# Editing a nanobody against an ArsR family regulator

The target is an ArsR family transcriptional regulator from Natronomonas, possibly just one domain of it. Its binding site is mostly helical, with a hydrophobic patch beside an arginine-rich polar region. All structures and changes in binding described here come from computation, not measurement.

Target sequence: MPDETELTEGDAGEPRWDEGALDAVSSPDALFRALANRTRRRVLGYLLEREDATFEELIDILTGWVASEGVVVGPDERRQLEIRLYHHHLPLLADSGLVAYDREEMEIRLETVPDAVADLIRFSTRIEQPPESE

Starting nanobody: QVQLVESGGGLVQAGGSLRLSCAASGIISGISLMGWYRQAPGKERELVAGIVIEIGLTYYADSVKGRFTISRDNAKNTVYLQMNSLKPEDTAVYYCAATADDPDDTTYWGQGTQVTVSS

Backbone model:
């Protein structure tokens, strides 16, 4: 659980660990780099709608995207995606202050971001969605 | 493997303009990001401008917004940085960079080109 400060203080808006998230969202180049990769854009777009997800949910969603493009995702392809998500993409997103990963709960969630950042995430993912979604 | 060749740097008076070019060769269709970084003596390398190839999203550092414009020519695999209203603070080595859409976000760097802005 939170090891530095009482988590119940998070809703009061003042726990010390929240300061890291504010620092990260003030780094526009980190946000730009986070949005450069298709897998990260899909993760962020999903979390923007759901606020949180388990690692397994993210893998299911990502494999669903690949499958919707006509590619069969077998066990090896799924394993490679798991490796990339766990060892590269999630650490990069966390270092950018965009997500938090609770290893005990196995849960990833979108950090609180300014509306302008949320709008940028939405823009970056609209090109990938079928037009029928609006 | 990707190789990046920069050109267009040089000495220019404050208020002047320069256009940097970065020609990419051996590019694999998996390049996701191209952009320009700069590093002044004693400072950390900073991203100045970039473009996400797949979606066309552009980025500019606050210090260059309205003065610098990134563009690309897909037919030549070339990215340009038009630098207007140059200031002495823009003096730095400018590096072209290209990032692959792979598990490690592999980044390829150009050799760097010196831009010096004098009064």
């Amino acid at each position: 659980m939170p090891d530095e400060t009482e988590l119940t203080e998070g809703d009061a808006g003042e726990p010390r660990w929240d300061e890291g998230a504010l620092d990260a969202v003030s780094s526009p180049d980190a946000l730009f780099r986070a949005l450069a990769n298709r897998t990260r854009r899909r993760v962020l777009g999903y979390l923007l709608e759901r606020e949180d997800a388990t690692f397994e949910e993210l893998i299911d969603i990502l494999t669903g995207w690949v499958a919707s493009e006509g590619v069969v995702v077998g066990p090896d392809e799924r394993r490679q995606l798991e490796i990339r998500l766990y060892h590269h993409h999630l650490p990069l997103l966390a270092d950018s202050g965009l997500v938090a990963y609770d290893r005990e709960e196995m849960e990833i969630r979108l950090e609180t971001v300014p509306d302008a950042v949320a709008d940028l995430i939405r823009f970056s993912t609209r090109i990938e969605q079928p037009p029928e979604s609006e | 493997q990707v190789q990046l060749v920069e050109s267009g740097g040089g000495l220019v008076q404050a208020g002047g303009s320069l256009r940097l070019s970065c020609a990419a060769s051996g590019i694999i269709s998996g390049i996701s990001l191209m952009g320009w970084y700069r590093q002044a003596p004693g400072k950390e390398r900073e991203l100045v401008a970039g473009i996400v190839i797949e979606i066309g999203l552009t980025y500019y550092a606050d210090s260059v917004k309205g003065r610098f414009t990134i563009s690309r020519d897909n037919a030549k695999n070339t990215v340009y940085l038009q630098m207007n209203s140059l200031k002495p603070e823009d003096t730095a080595v400018y590096y072209c960079a290209a990032t692959a859409d792979d598990p490690d976000d592999t980044t390829y760097w150009g050799q760097g080109t010196q831009v010096t802005v004098s009064s």

Numbering is sequential along each chain, not by an antibody scheme. Every edit is to the binder, and each variant is made from and compared with the template, the best design so far.

## Tyr59→Asp

Q: How does Tyr59→Asp change binding to the target?

A: It is predicted to erode binding. Tyr59, in CDR2, rests against target Pro28, Asp29 and Phe32, whereas aspartate reaches only Phe32. Losing the ring and placing a negative charge near Asp29 probably both hurt.

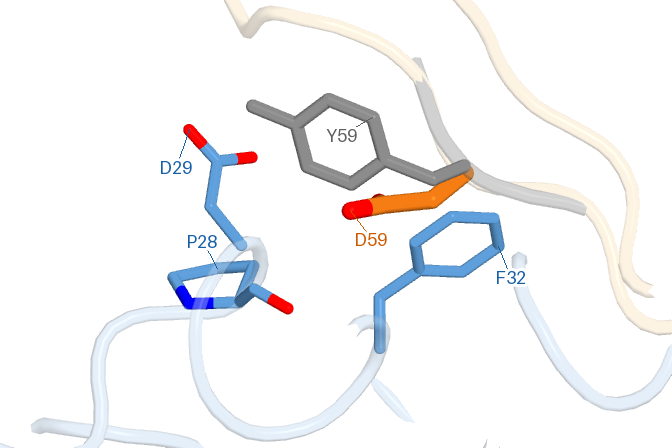
Tyr59→Asp near target Pro28, Asp29 and Phe32, with the old binder overlaid on the new pose (old side chain gray, new orange, target blue). Each close-up shows one of several predicted models, with close polar atoms joined by dashes; some don't hold up in repeat predictions, and the text doesn't count them.

## Leu33→Lys, Tyr59→Arg, Pro103→Ser

Q: Following Leu33→Lys, Tyr59→Arg and Pro103→Ser, how does the binder compare with the template?

A: It is predicted to bind far worse, and cannot be placed reliably. Leu33 in CDR1 and Tyr59 had covered target Phe32, while Pro103 in CDR3 lay against target Arg84. Charges on the hydrophobic patch are a plausible cause.

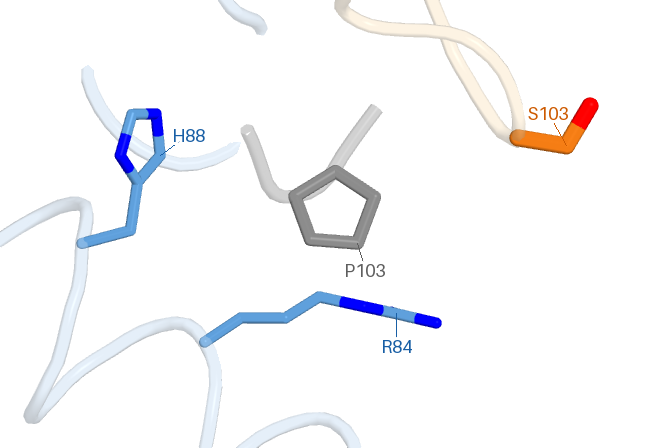
Pro103→Ser near target Arg84 and His88, with the variant overlaid on the earlier pose.

## Ile55→Met, Asp102→Asn, Asp105→Tyr

Q: Do Ile55→Met, Asp102→Asn and Asp105→Tyr weaken or strengthen the association?

A: They weaken it in the prediction, and the pose is uncertain. Ile55 had touched target Arg41, Ser124 and Ile127, and Asp102 only grazed target Asn37. Asp105 formed a salt bridge with target Arg40, which tyrosine cannot reproduce and which may be the costliest loss.

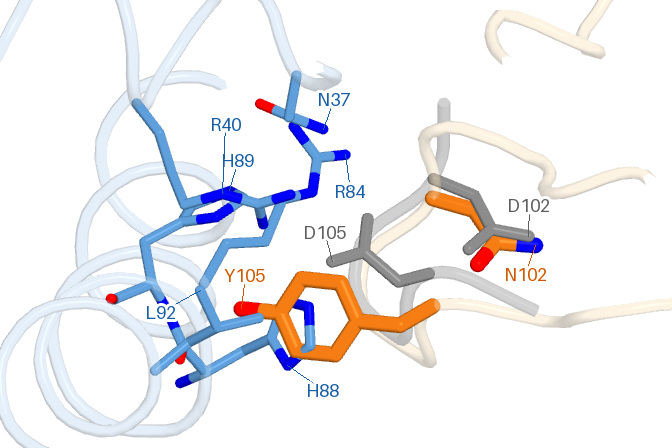
Asp105→Tyr and Asp102→Asn near target Asn37, Arg40 and His88, with the variant overlaid on the earlier pose.

## Ile55→Val, Thr58→Ile, Pro103→Ala

Q: What do Ile55→Val, Thr58→Ile and Pro103→Ala do to binding?

A: They boost predicted binding, and this variant becomes the template. Val55 and Ala103 keep their predecessors' partners, while Ile58 brushes target Trp17 and Leu22 as well as Phe32. The binder settles differently, bringing its Leu57 against target Trp17 and its Asp101 snugly against target Asn37. Better seating may explain the gain, but no single edit can be credited.

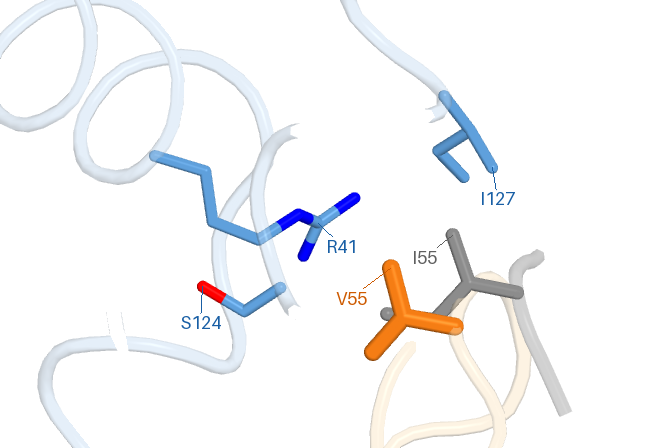
Ile55→Val beside target Arg41, Ser124 and Ile127.

## Glu54→Pro

Q: After Glu54→Pro, how does the binder measure up to the template?

A: It is expected to bind comparably, and the template stays. CDR2's salt bridges to target Arg38 and Arg41 give way to simple contact with Arg41. Relief from repulsion by target Glu128 may offset this, as may a new hydrogen bond from binder Asp105 to target Asn37.

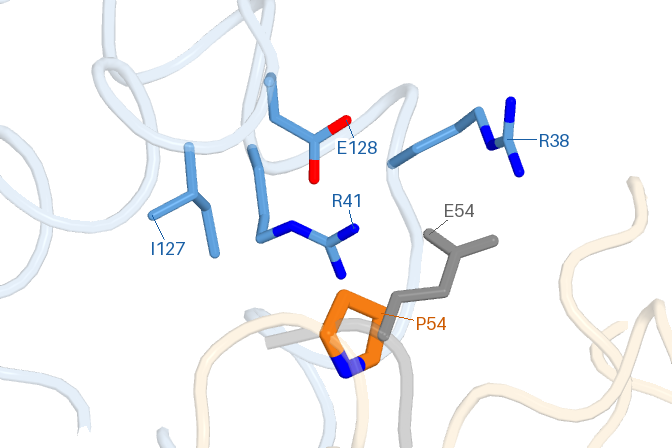
Glu54→Pro among target Arg38, Arg41, Ile127 and Glu128.

## Tyr59→Asp, Asp101→Leu, Asp102→Ser

Q: Does the variant with Tyr59→Asp, Asp101→Leu and Asp102→Ser hold the target more or less tightly?

A: Far less tightly, by prediction, with no dependable pose. Tyr59→Asp was already unfavorable alone. In addition, leucine cannot make Asp101's hydrogen bonds to target Asn37 and the Arg38 backbone, so both parts of the site probably suffer. Asp102 had made only glancing contact.

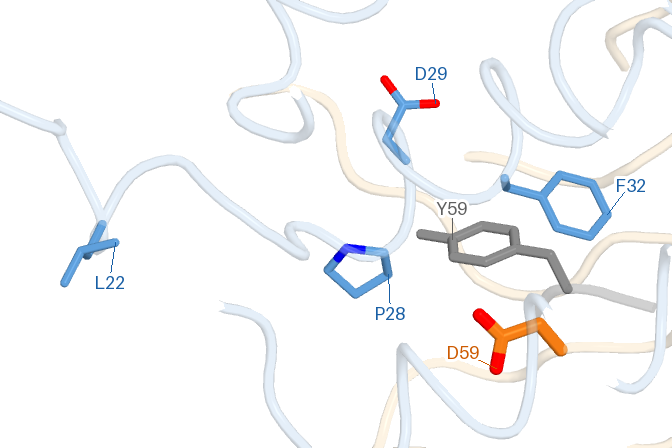
Tyr59→Asp beside target Leu22, Pro28, Asp29 and Phe32.

## Tyr59→Leu, Asp101→Thr, Asp105→Gln

Q: How do Tyr59→Leu, Asp101→Thr and Asp105→Gln affect binding?

A: They erode modelled binding. In an altered pose, Leu59 meets target Leu31 and Phe32 but loses Leu22, Pro28 and Asp29. Thr101 and Gln105 find no lasting partners where the aspartates bonded to target Asn37, Arg38, Arg40 and His88, suggesting that polarity alone is not enough there.

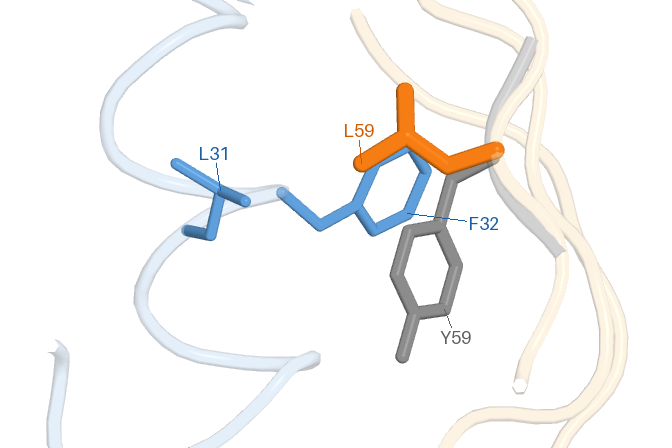
Tyr59→Leu near target Leu31 and Phe32, with the old binder overlaid on the new pose.

## Val52→Ile

Q: With Val52→Ile, how does the binder compare with the template?

A: It is predicted to bind better and becomes the new template. This CDR2 side chain still touches target Phe32 and Ala36, and now reaches Leu35, a contact that binder Leu57 gives up. The extra methyl group probably fills the hydrophobic patch more closely.

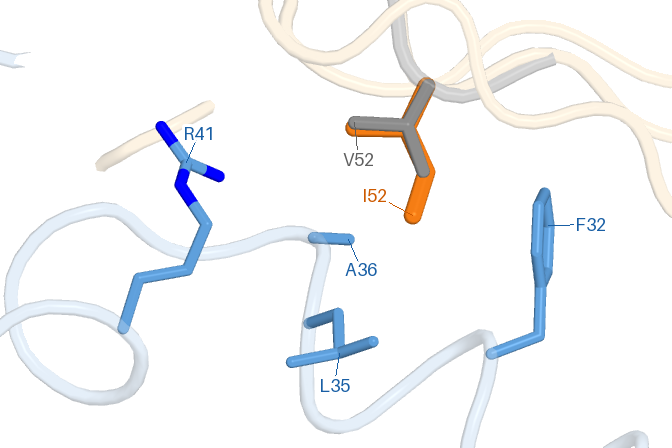
Val52→Ile near target Phe32, Leu35 and Ala36, with the old binder overlaid on the new pose.

## Ile58→Leu

Q: Does Ile58→Leu weaken or strengthen the association?

A: Neither, according to the prediction, so Ile58 stays. Faint contacts with target Trp17, Asp18, Leu22 and Phe32 are traded for one with Arg16. This peripheral position seems indifferent to the difference in branching.

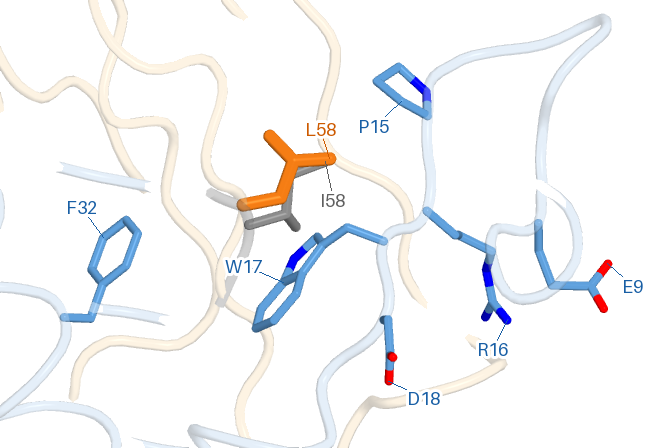
Ile58→Leu near target Arg16, Trp17, Asp18 and Phe32.

## Ser32→Ala, Asp102→Arg, Asp104→Pro

Q: What effect do Ser32→Ala, Asp102→Arg and Asp104→Pro have on binding?

A: They reduce predicted binding. Ala32 lacks the hydroxyl that bonded to the backbone of target Ala36. Arg102 loses a backbone hydrogen bond to target Asn37, and Pro104 gives up a salt bridge to target Arg84. Making CDR3 more positive probably suits this arginine-rich surface poorly.

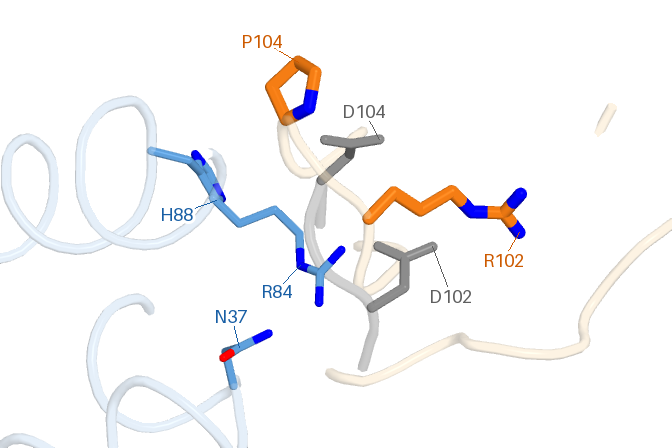
Asp102→Arg and Asp104→Pro near target Asn37, Arg84 and His88.

## Ser32→Thr, Ile52→Val, Asp101→Asn

Q: Following Ser32→Thr, Ile52→Val and Asp101→Asn, how does the binder fare against the template?

A: It is expected to bind far worse. Thr32 preserves the bond to target Ala36, but Val52 undoes the earlier gain, withdrawing from target Leu35. Asn101 keeps a hydrogen bond to the target Arg38 backbone, yet loses the salt bridge to that residue and the bond to Asn37. The missing charge may compound the poorer fit.

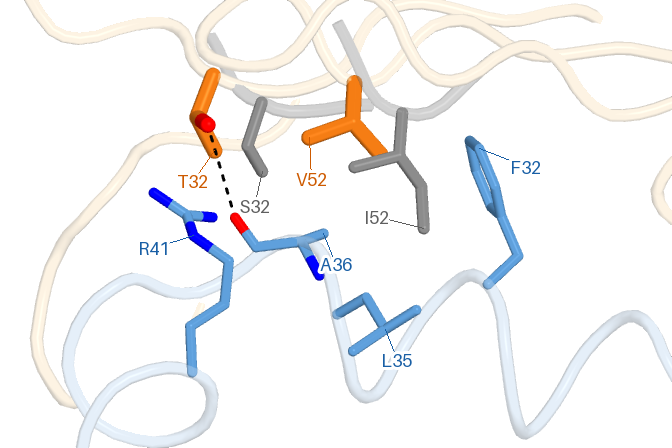
Ile52→Val and Ser32→Thr near target Phe32, Leu35 and Ala36.

## Ile51→Gly

Q: Does Ile51→Gly loosen or tighten the association?

A: It loosens it in the model. Both residues merely skim target Phe32, so direct contact does not explain this. Glycine may leave CDR2 less well supported, and elsewhere binder Tyr59 does lose touch with target Asp29.

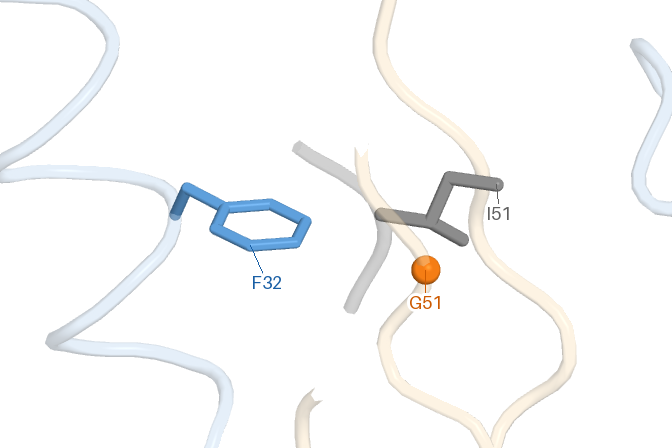
Ile51→Gly near target Phe32.

## Ile53→Pro

Q: How does Ile53→Pro change binding?

A: It leaves predicted binding about as it is, and is not carried forward. Neither residue has a consistent target partner. Nearby contacts rearrange, with binder Leu57 taking over target Leu35 from Ile52, at no evident net cost.

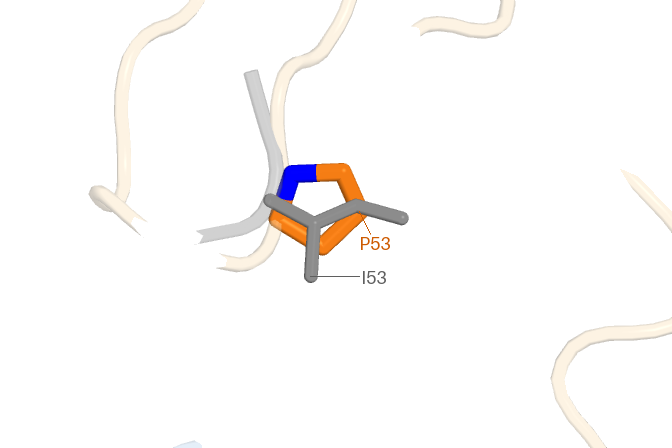
Ile53→Pro, with no target residue near enough to be drawn.

## Glu54→Tyr, Tyr59→Ser, Asp105→Leu

Q: After Glu54→Tyr, Tyr59→Ser and Asp105→Leu, how does the binder compare with the template?

A: Its computed binding is far worse, with no trustworthy placement. Serine is too small to span target Leu22, Pro28, Asp29 and Phe32, and leucine cannot pair with target Arg40. These are likelier causes than losing Glu54's salt bridges, which proline showed to be dispensable, though tyrosine's bulk could also matter.

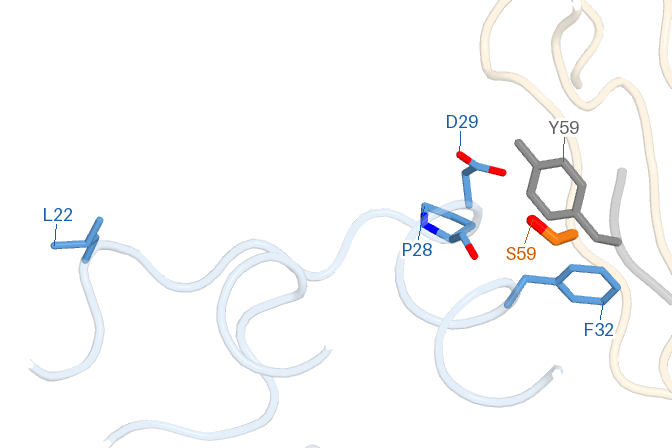
Tyr59→Ser beside target Leu22, Pro28, Asp29 and Phe32.

## Ser32→Ala, Leu57→Ile, Asp105→Ile

Q: Do Ser32→Ala, Leu57→Ile and Asp105→Ile weaken or strengthen the association?

A: They are predicted to weaken it. Ala32 touches target Ala36 without a hydrogen bond, and Ile57 leaves target Trp17 and Phe32 for Phe123 and Ser124. Ile105 lies against target His88 and Leu92, while binder Asp101 takes over the Arg40 salt bridge in an adjusted pose. The replacement contacts apparently fall short of the originals.

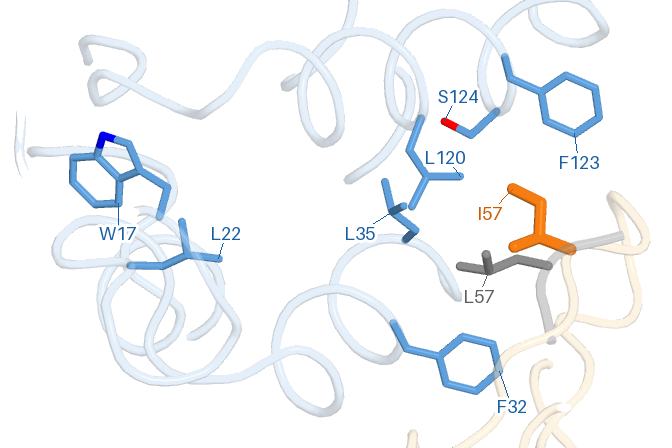
Leu57→Ile among target Trp17, Phe32, Leu120, Phe123 and Ser124.

## Leu57→Pro, Tyr59→Lys, Asp102→Tyr

Q: What do Leu57→Pro, Tyr59→Lys and Asp102→Tyr do to binding?

A: They sharply erode predicted binding, and the binder docks in another way. Pro57 and Tyr102 have no stable partners, and Lys59 ends up near the similarly charged target Arg79. Leu57 and Tyr59 had both covered target Phe32, so replacing them together probably removes a main anchor.

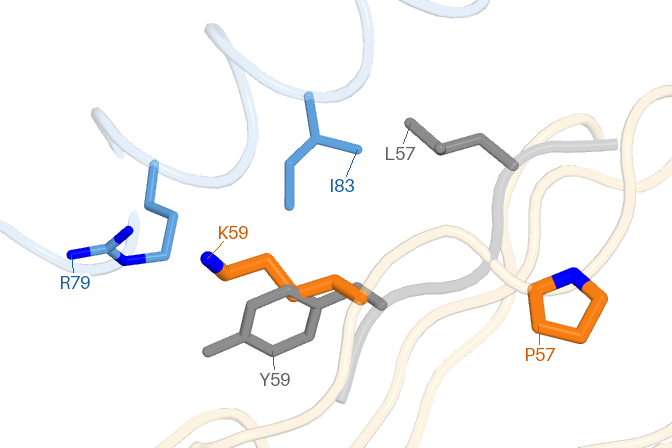
Tyr59→Lys and Leu57→Pro with target Arg79 and Ile83, and the old binder overlaid on the new pose.

## Ser32→Gly, Gly50→Asn, Ile52→Met

Q: With Ser32→Gly, Gly50→Asn and Ile52→Met, how does the binder stand against the template?

A: It is modelled to bind worse. Met52 keeps isoleucine's partners, but Gly32 loses the hydrogen bond to target Ala36. Asn50 adds a polar side chain at the edge of target Phe32, and binder Leu33 and Leu47 both lose that ring, perhaps through crowding.

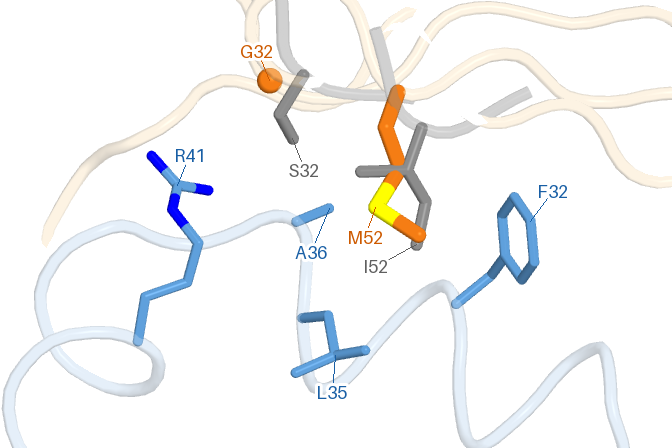
Ile52→Met and Ser32→Gly near target Phe32, Leu35 and Ala36.

## Ser32→Asp, Leu33→Arg, Ile52→Tyr

Q: Do Ser32→Asp, Leu33→Arg and Ile52→Tyr weaken or strengthen the association?

A: They greatly weaken the predicted association. All three positions leave target Ala36 as the binder adopts another pose. Asp32 pairs with target Arg84, while Arg33 and Tyr52 hydrogen-bond to target Gln80. Charge and bulk probably exclude these residues from the hydrophobic patch.

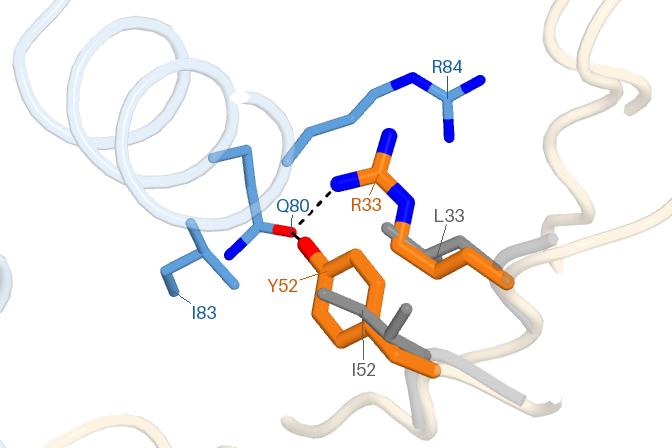
Ile52→Tyr and Leu33→Arg near target Gln80, Ile83 and Arg84, with the old binder overlaid on the new pose.

## The best design and what the target wants

The overall best carries Val52→Ile, Ile55→Val, Thr58→Ile and Pro103→Ala. It is predicted to bind far better than the starting nanobody, with moderate confidence in the interface.

Final sequence: QVQLVESGGGLVQAGGSLRLSCAASGIISGISLMGWYRQAPGKERELVAGIIIEVGLIYYADSVKGRFTISRDNAKNTVYLQMNSLKPEDTAVYYCAATADDADDTTYWGQGTQVTVSS

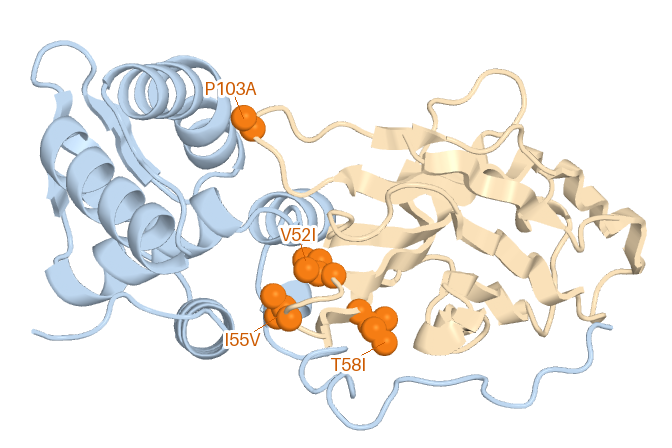
The final complex, with the target pale blue, the binder pale orange and side chains that differ from the start as orange spheres.

The predictions favor a close hydrophobic fit around target Phe32, supplied by binder Leu33, Leu47, Ile52, Leu57 and Tyr59. Single edits support isoleucine over valine at 52, tyrosine over aspartate at 59, and isoleucine over glycine at 51. Binder Val55 extends the interface toward target Phe123 and Ile127, and Ser32 offers a hydroxyl to the target Ala36 backbone.

On the polar side they favor an acidic CDR3, with Asp101, Asp104 and Asp105 facing target Arg38, Arg84 and Arg40 respectively, although this evidence comes from combined edits. Binder positions 53, 54 and 58 each tolerate the one substitution tried alone. The changes to avoid, as modelled, are adding charge or excess bulk against the hydrophobic patch, giving up Tyr59's ring, and stripping negative charge from CDR3.